The target is a DNA-binding helix-turn-helix protein from Phascolarctobacterium.

Target sequence: MLLQIRKQRLLKGLTQEELSRRSKISKSIIIGLENGKITVTTTKTLVRIAEALECSISKFFYNQSLIY

Starting nanobody, numbered sequentially like the target: QVQLVESGGGVVQPGRSLRLSCAASGSISNILVMGWYRQAPGKQRELVASIFTPSGEPNYADSVKGRFTISRDNSKNTMYLQMNSLKPEDTAVYYCYALEASVTDDIIELKPDYWGQGTQVTVSS

Predicted structure:
Amino acid sequence: MLLQIRKQRLLKGLTQEELSRRSKISKSIIIGLENGKITVTTTKTLVRIAEALECSISKFFYNQSLIY
Amino acid sequence: QVQLVESGGGVVQPGRSLRLSCAASGSISNILVMGWYRQAPGKQRELVASIFTPSGEPNYADSVKGRFTISRDNSKNTMYLQMNSLKPEDTAVYYCYALEASVTDDIIELKPDYWGQGTQVTVSS
């Protein structure tokens, strides 16, 4: 299962570095959550990322493909 | 282990309604998302609707907004999809979907997804 953080980040036009700065979550954690290498995280981490993306945390749990 | 059983599919005329049900059983205490996906012949499986269980917040594909309503009865561990104003392009096999995630002391562990076997919905005149 992959959290849909990448989809939401790309919708806002942010790089992983920009998301890291806005959320105060390390870039390595963002990369690991996006590619599925990190499967254990905290509610606080996800809330910070969602706030930085100005989206609901629930948007991370829907598997929708991006249109090419 | 979580088991998902769909029901309510069938053949209907355009403009009519169907209600799908998905009963979840087994180790269901940590289901974080429940939802419906569909797959038409020759197409990829796509999200139709889902519920984020902690808040009850629904999410819908643009193609079904205003026509479909997702709901959940937590006391019965059953999710419903009310499908109104059905169109031929809604014809597909509909799959129930669940995501398990363990939440303990603000720690979230993401687990593999669960899928039902599917129920056929056919909309034709």

Every structure and change in binding described here is predicted by computation, not measured.

## Variant 1: P58I, S102Y

The starting nanobody is the parent, and it has no reliable pose, so neither its P58 (CDR2) nor its S102 (CDR3) has known contacts. Is predicted binding better after P58I and S102Y, or not?

Not better; about unchanged. Both side chains offer more hydrophobic surface, but placement remains uncertain. The parent stays.

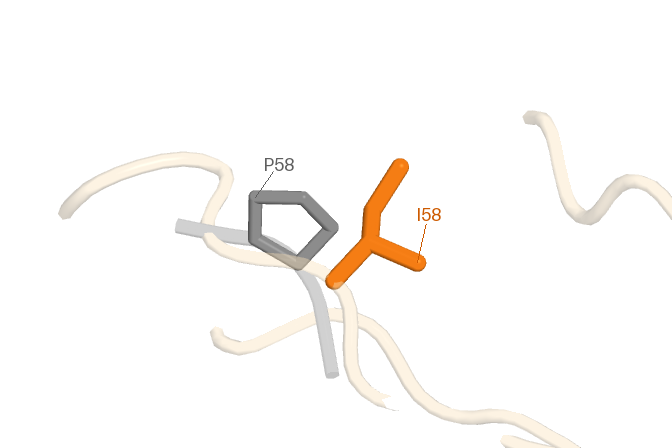
P58I, with no target residue near enough to draw; close-ups show old side chains in gray, new ones in orange and target residues in blue. The close-ups each come from a single predicted structure, whose polar contacts are dashed; the description keeps to bonds found in a majority of the models.

## Variant 2: V33Y, I107S, I108E

These edits replace three aliphatic binder residues with no assigned partners, one in CDR1 and two in CDR3. Is the variant expected to bind worse?

Yes, worse, and it is dropped. Making CDR3 more polar may cost useful surface, but without a dependable pose that is a guess.

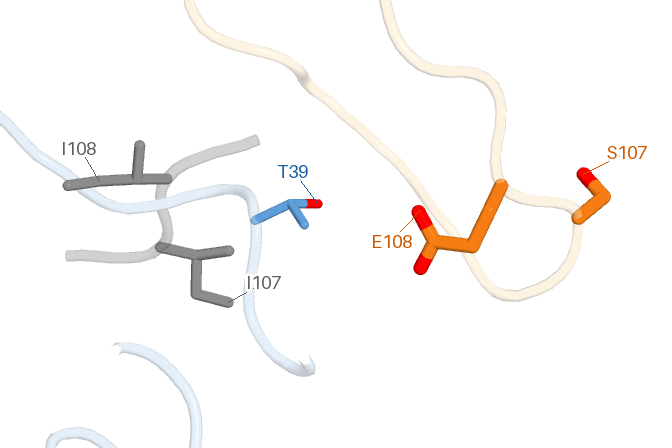
I108E and I107S near target T39, with the old binder overlaid on the new pose.

## Variant 3: V33F, F52Y, L99Y

Each CDR receives a new aromatic side chain, at positions whose contacts are unknown. Does the variant gain or lose predicted affinity?

It loses affinity and is set aside. No credible complex emerges to show which edit is responsible.

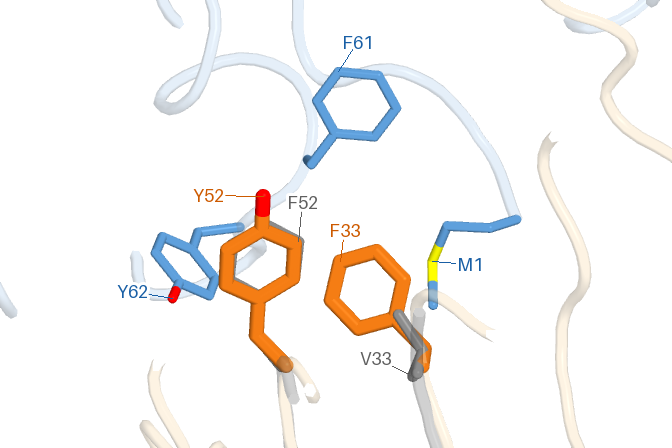
F52Y and V33F near target M1, F61 and Y62, with the old binder overlaid on the new pose.

## Variant 4: L99F

Binder L99, in CDR3, has no established partner. Does predicted binding hold its level after L99F alone?

Yes, it stays about the same. The ring by itself does not settle the pose, and the parent is retained.

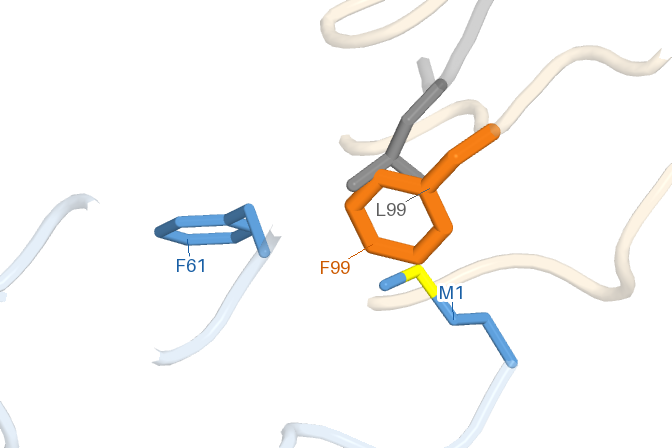
L99F with target M1 and F61.

## Variant 5: S50R, I108H, E109D

Binder S50 lies in CDR2, and I108 and E109 in CDR3, all without known contacts. Would you keep this variant or drop it?

Drop it; predicted binding suffers. It adds a charge, removes an aliphatic group and shortens an acid, but the uncertain pose reveals no cause.

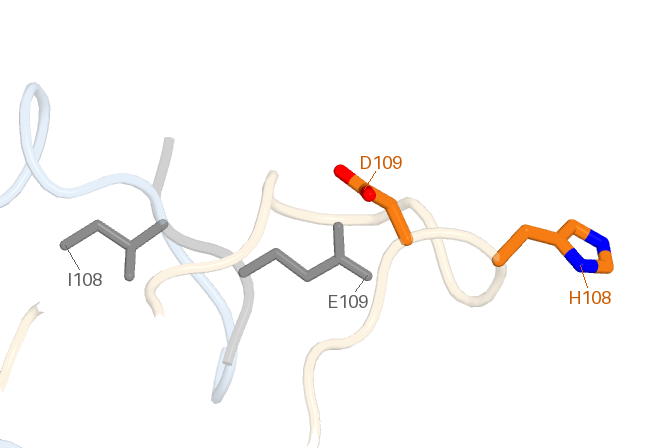
I108H and E109D, with the old binder overlaid on the new pose and no target residue near enough to draw.

## Variant 6: L32Q, E57L, N59M

Binder L32 (CDR1) turns polar while E57 and N59 (CDR2) turn hydrophobic; none has an identified partner. Is computed binding better, or not?

It's worse, so the edits are discarded. There are still no trustworthy contacts to explain why.

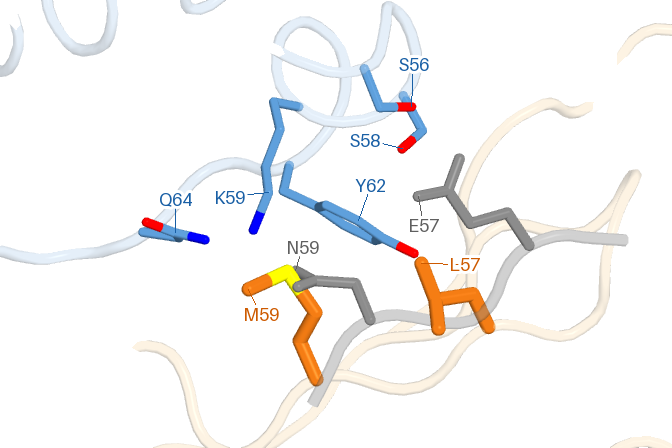
N59M and E57L with target S56, S58, K59, Y62 and Q64.

## Variant 7: I51A, F52A, D113E

Two large CDR2 side chains shrink, and a CDR3 acid lengthens. Their parental contacts are unknown. Is the variant predicted to bind worse?

Yes, worse, and the parent stands. Lost hydrophobic bulk is a plausible reason, though the pose remains unresolved.

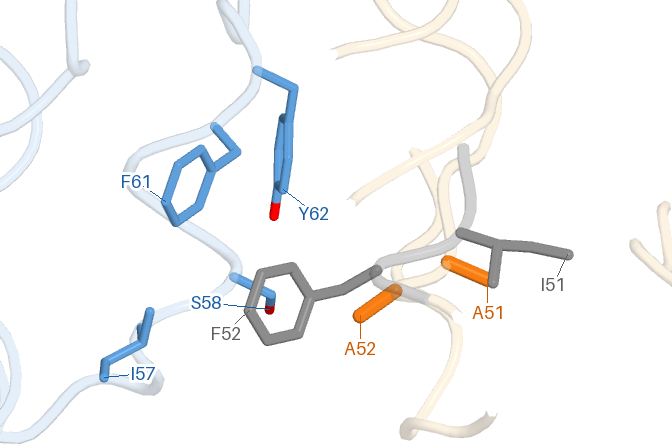
F52A and I51A with target I57, S58, F61 and Y62.

## Variant 8: L99F, P112G, D113N

All three edits fall in CDR3, at residues with no assigned contacts. Does the variant gain or lose predicted affinity?

It gains a great deal and becomes the parent, now with a well-defined pose. Binder F99 nestles against target L2, L3 and F61, while G112 and N113 only graze target L2.

The ring suits this hydrophobic patch, yet L99F alone changed little. Perhaps glycine's flexibility, the removal of a charge, or both let the loop seat it.

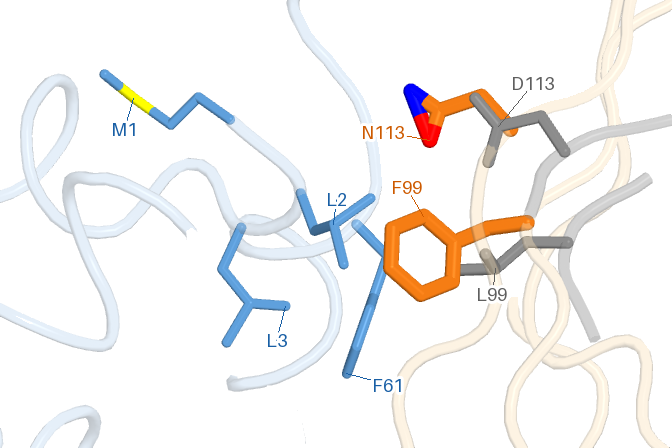
L99F and D113N with target M1, L2, L3 and F61.

## Variant 9: V33L

Binder V33, in CDR1, rests against F61 on a target helix. Does predicted binding survive V33L intact?

Yes, and it improves, making this the parent. L33 touches both target F61 and Y62, so its longer reach probably covers more aromatic surface. The gain comes despite losses in the framework: binder Y37 stops touching target L66, and binder R45 and L47 lose backbone hydrogen bonds to target L66 and Q64, respectively.

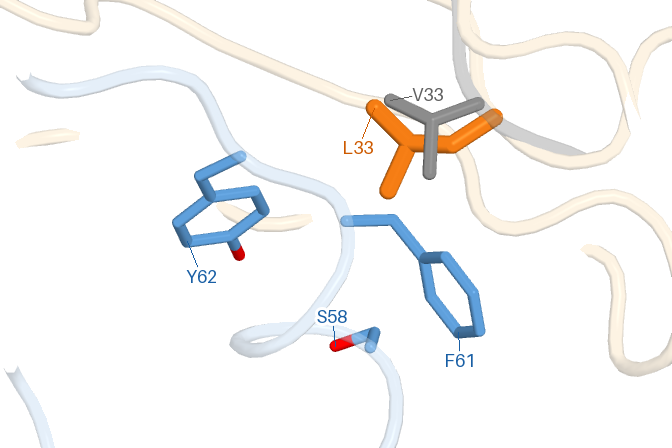
V33L with target S58, F61 and Y62.

## Variant 10: Y97S, K111L

In CDR3, binder Y97 hydrogen-bonds to the backbone of target F61 and lies against Y62 and N63. Binder K111 makes no lasting contact. Would you keep this variant or drop it?

Keep it as the parent; predicted binding improves. S97 hydrogen-bonds to target N63, and binder N113 now presses against N63 too. The smaller serine may make room for that residue. L111 makes no lasting contact either, but an indirect contribution cannot be excluded.

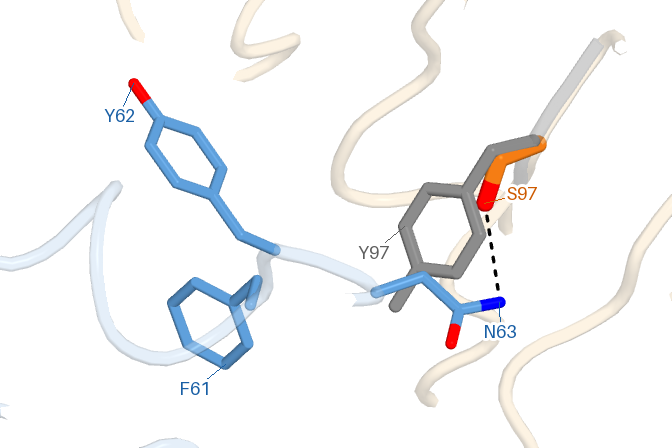
Y97S with target F61, Y62 and N63.

## Variant 11: F99M

Binder F99 sits against target L2, L3 and F61. Is predicted binding better after F99M, or not?

It's far worse, and the pose becomes unreliable, so F99 stays. Methionine is hydrophobic too, but its flexible chain probably cannot replace a broad, rigid ring.

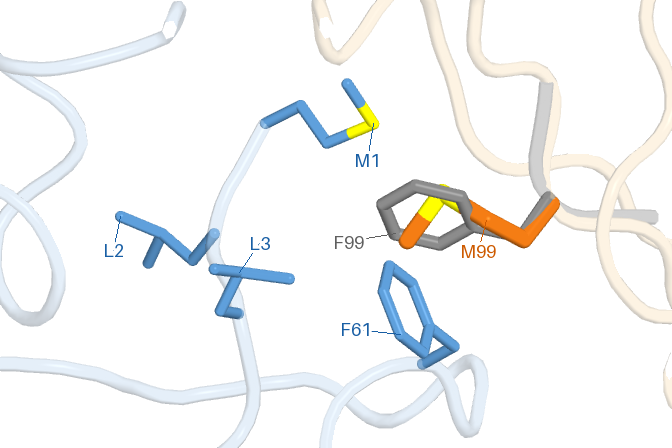
F99M with target M1, L2, L3 and F61.

## Variant 12: F52Y, L110R

Binder F52 covers target I57, S58 and F61. Binder L110 touches target L3 and T39 and shares a backbone hydrogen bond with T39. Is the variant expected to bind worse?

Yes, far worse, with no dependable pose, and it is dropped. A hydroxyl and a positive charge both enter largely hydrophobic surroundings, where either could be costly to bury.

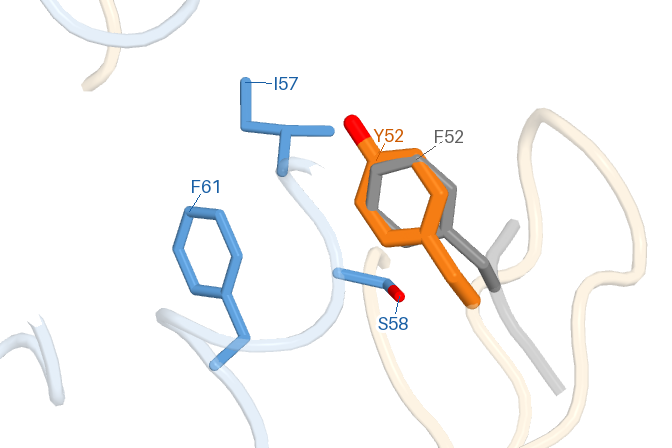
F52Y with target I57, S58 and F61.

## Variant 13: F99L

This edit restores the starting leucine where binder F99 meets target L2, L3 and F61. Does the variant gain or lose predicted affinity?

It loses heavily, and the pose is again uncertain. Leucine presumably fills the patch too poorly. F99 is retained: insufficient on its own in variant 4, it appears necessary in this parent.

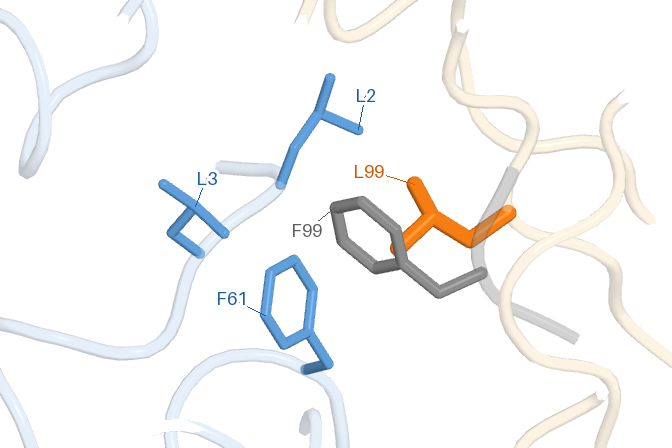
F99L with target L2, L3 and F61.

## Variant 14: I108V, L110I, Y114F

Binder I108 pairs its backbone with target strand residue T41 and touches T42 and T43. Binder L110 holds target L3 and T39, and binder Y114 brushes target N63. Does predicted binding survive these conservative edits intact?

No, it weakens sharply, and the parent stays. V108 keeps its contacts and adds packing with target T41 and L46, while I110 and F114 keep the old partners. The contacts do not explain the loss.

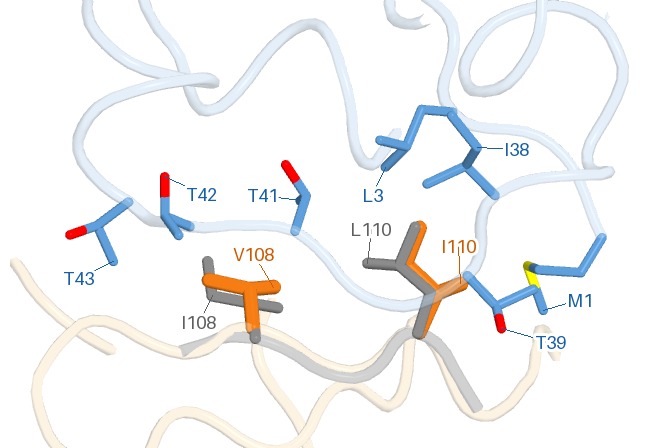
I108V and L110I with target L3, T39, T41, T42 and T43 among the residues drawn.

## Variant 15: S97Y, I108L

Binder S97 hydrogen-bonds to target N63, and binder I108 lies along target T41 to T43. Would you keep this variant or drop it?

Drop it; predicted binding suffers. Y97 regains its former contacts and binder S50 gains a hydrogen bond to target Y62, but binder N113 no longer packs against target N63. L108 keeps the backbone bond while trading side-chain contact with target T42 for T41. Crowding near N63 would fit variant 10, although I108L may also be responsible.

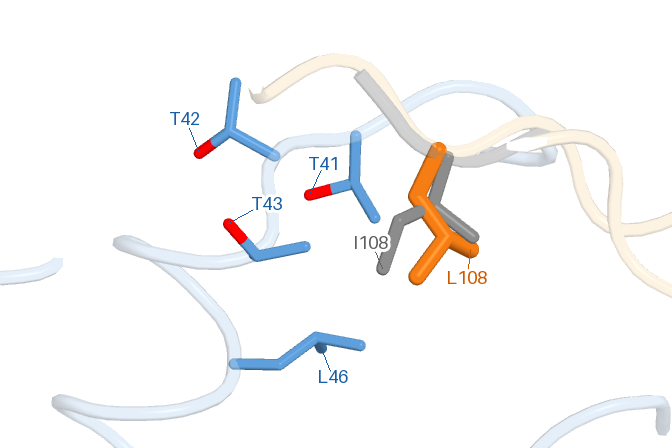
I108L with target T41, T42, T43 and L46.

## Variant 16: L32A, S97A, D106H

Binder L32 touches target F61, S97 hydrogen-bonds to target N63, and D106 forms a backbone hydrogen bond with target T43. Is predicted binding better after these edits, or not?

It's far worse, with no reliable pose, and the variant is discarded. The alanines remove a packing group and a hydroxyl, and histidine might disturb the backbone pairing. Their effects cannot be separated.

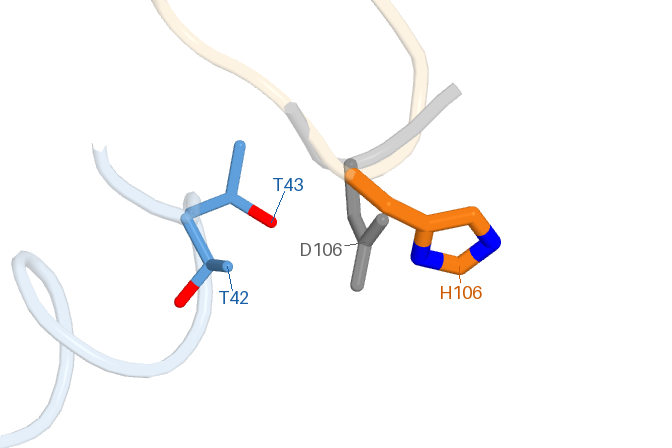
D106H with target T42 and T43.

## What this target wants

The best design is variant 10, predicted to bind far better than the start. It carries V33L, Y97S, L99F, K111L, P112G and D113N.

Final sequence: QVQLVESGGGVVQPGRSLRLSCAASGSISNILLMGWYRQAPGKQRELVASIFTPSGEPNYADSVKGRFTISRDNSKNTMYLQMNSLKPEDTAVYYCSAFEASVTDDIIELLGNYWGQGTQVTVSS

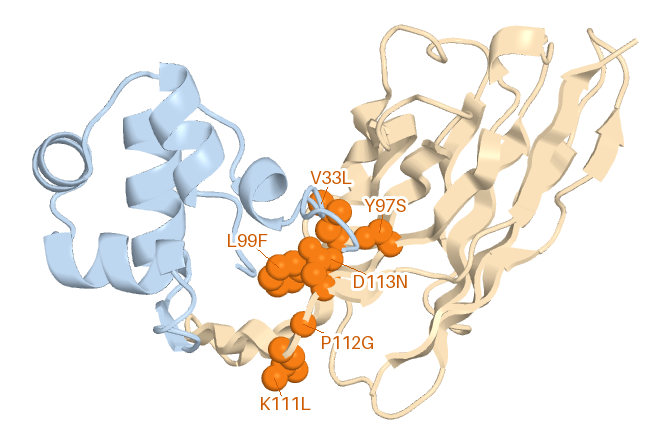
The final complex, with the target pale blue, the binder pale orange and side chains that differ from the start as orange spheres.

The predictions favor hydrophobic cover around target F61, supplied by binder L32, L33, F52 and F99. The clearest evidence is for phenylalanine at 99, which also reaches target L2 and L3, and for leucine over valine at 33.

They also favor a design with small polar partners for target N63, namely binder S97 and N113, flanked by framework Y37 and W115. Binder D106, I108 and L110 make backbone hydrogen bonds with target T43, T41 and T39, respectively, with aliphatic side chains at 108 and 110 adding packing. These preferences rest on grouped edits and are less certain.

The predictions argue against methionine or leucine at binder position 99. More tentatively, they discourage added polarity at 52 and 110, trimming 32 and 97 to alanine, restoring bulk at 97, and even conservative swaps at 108 and 110.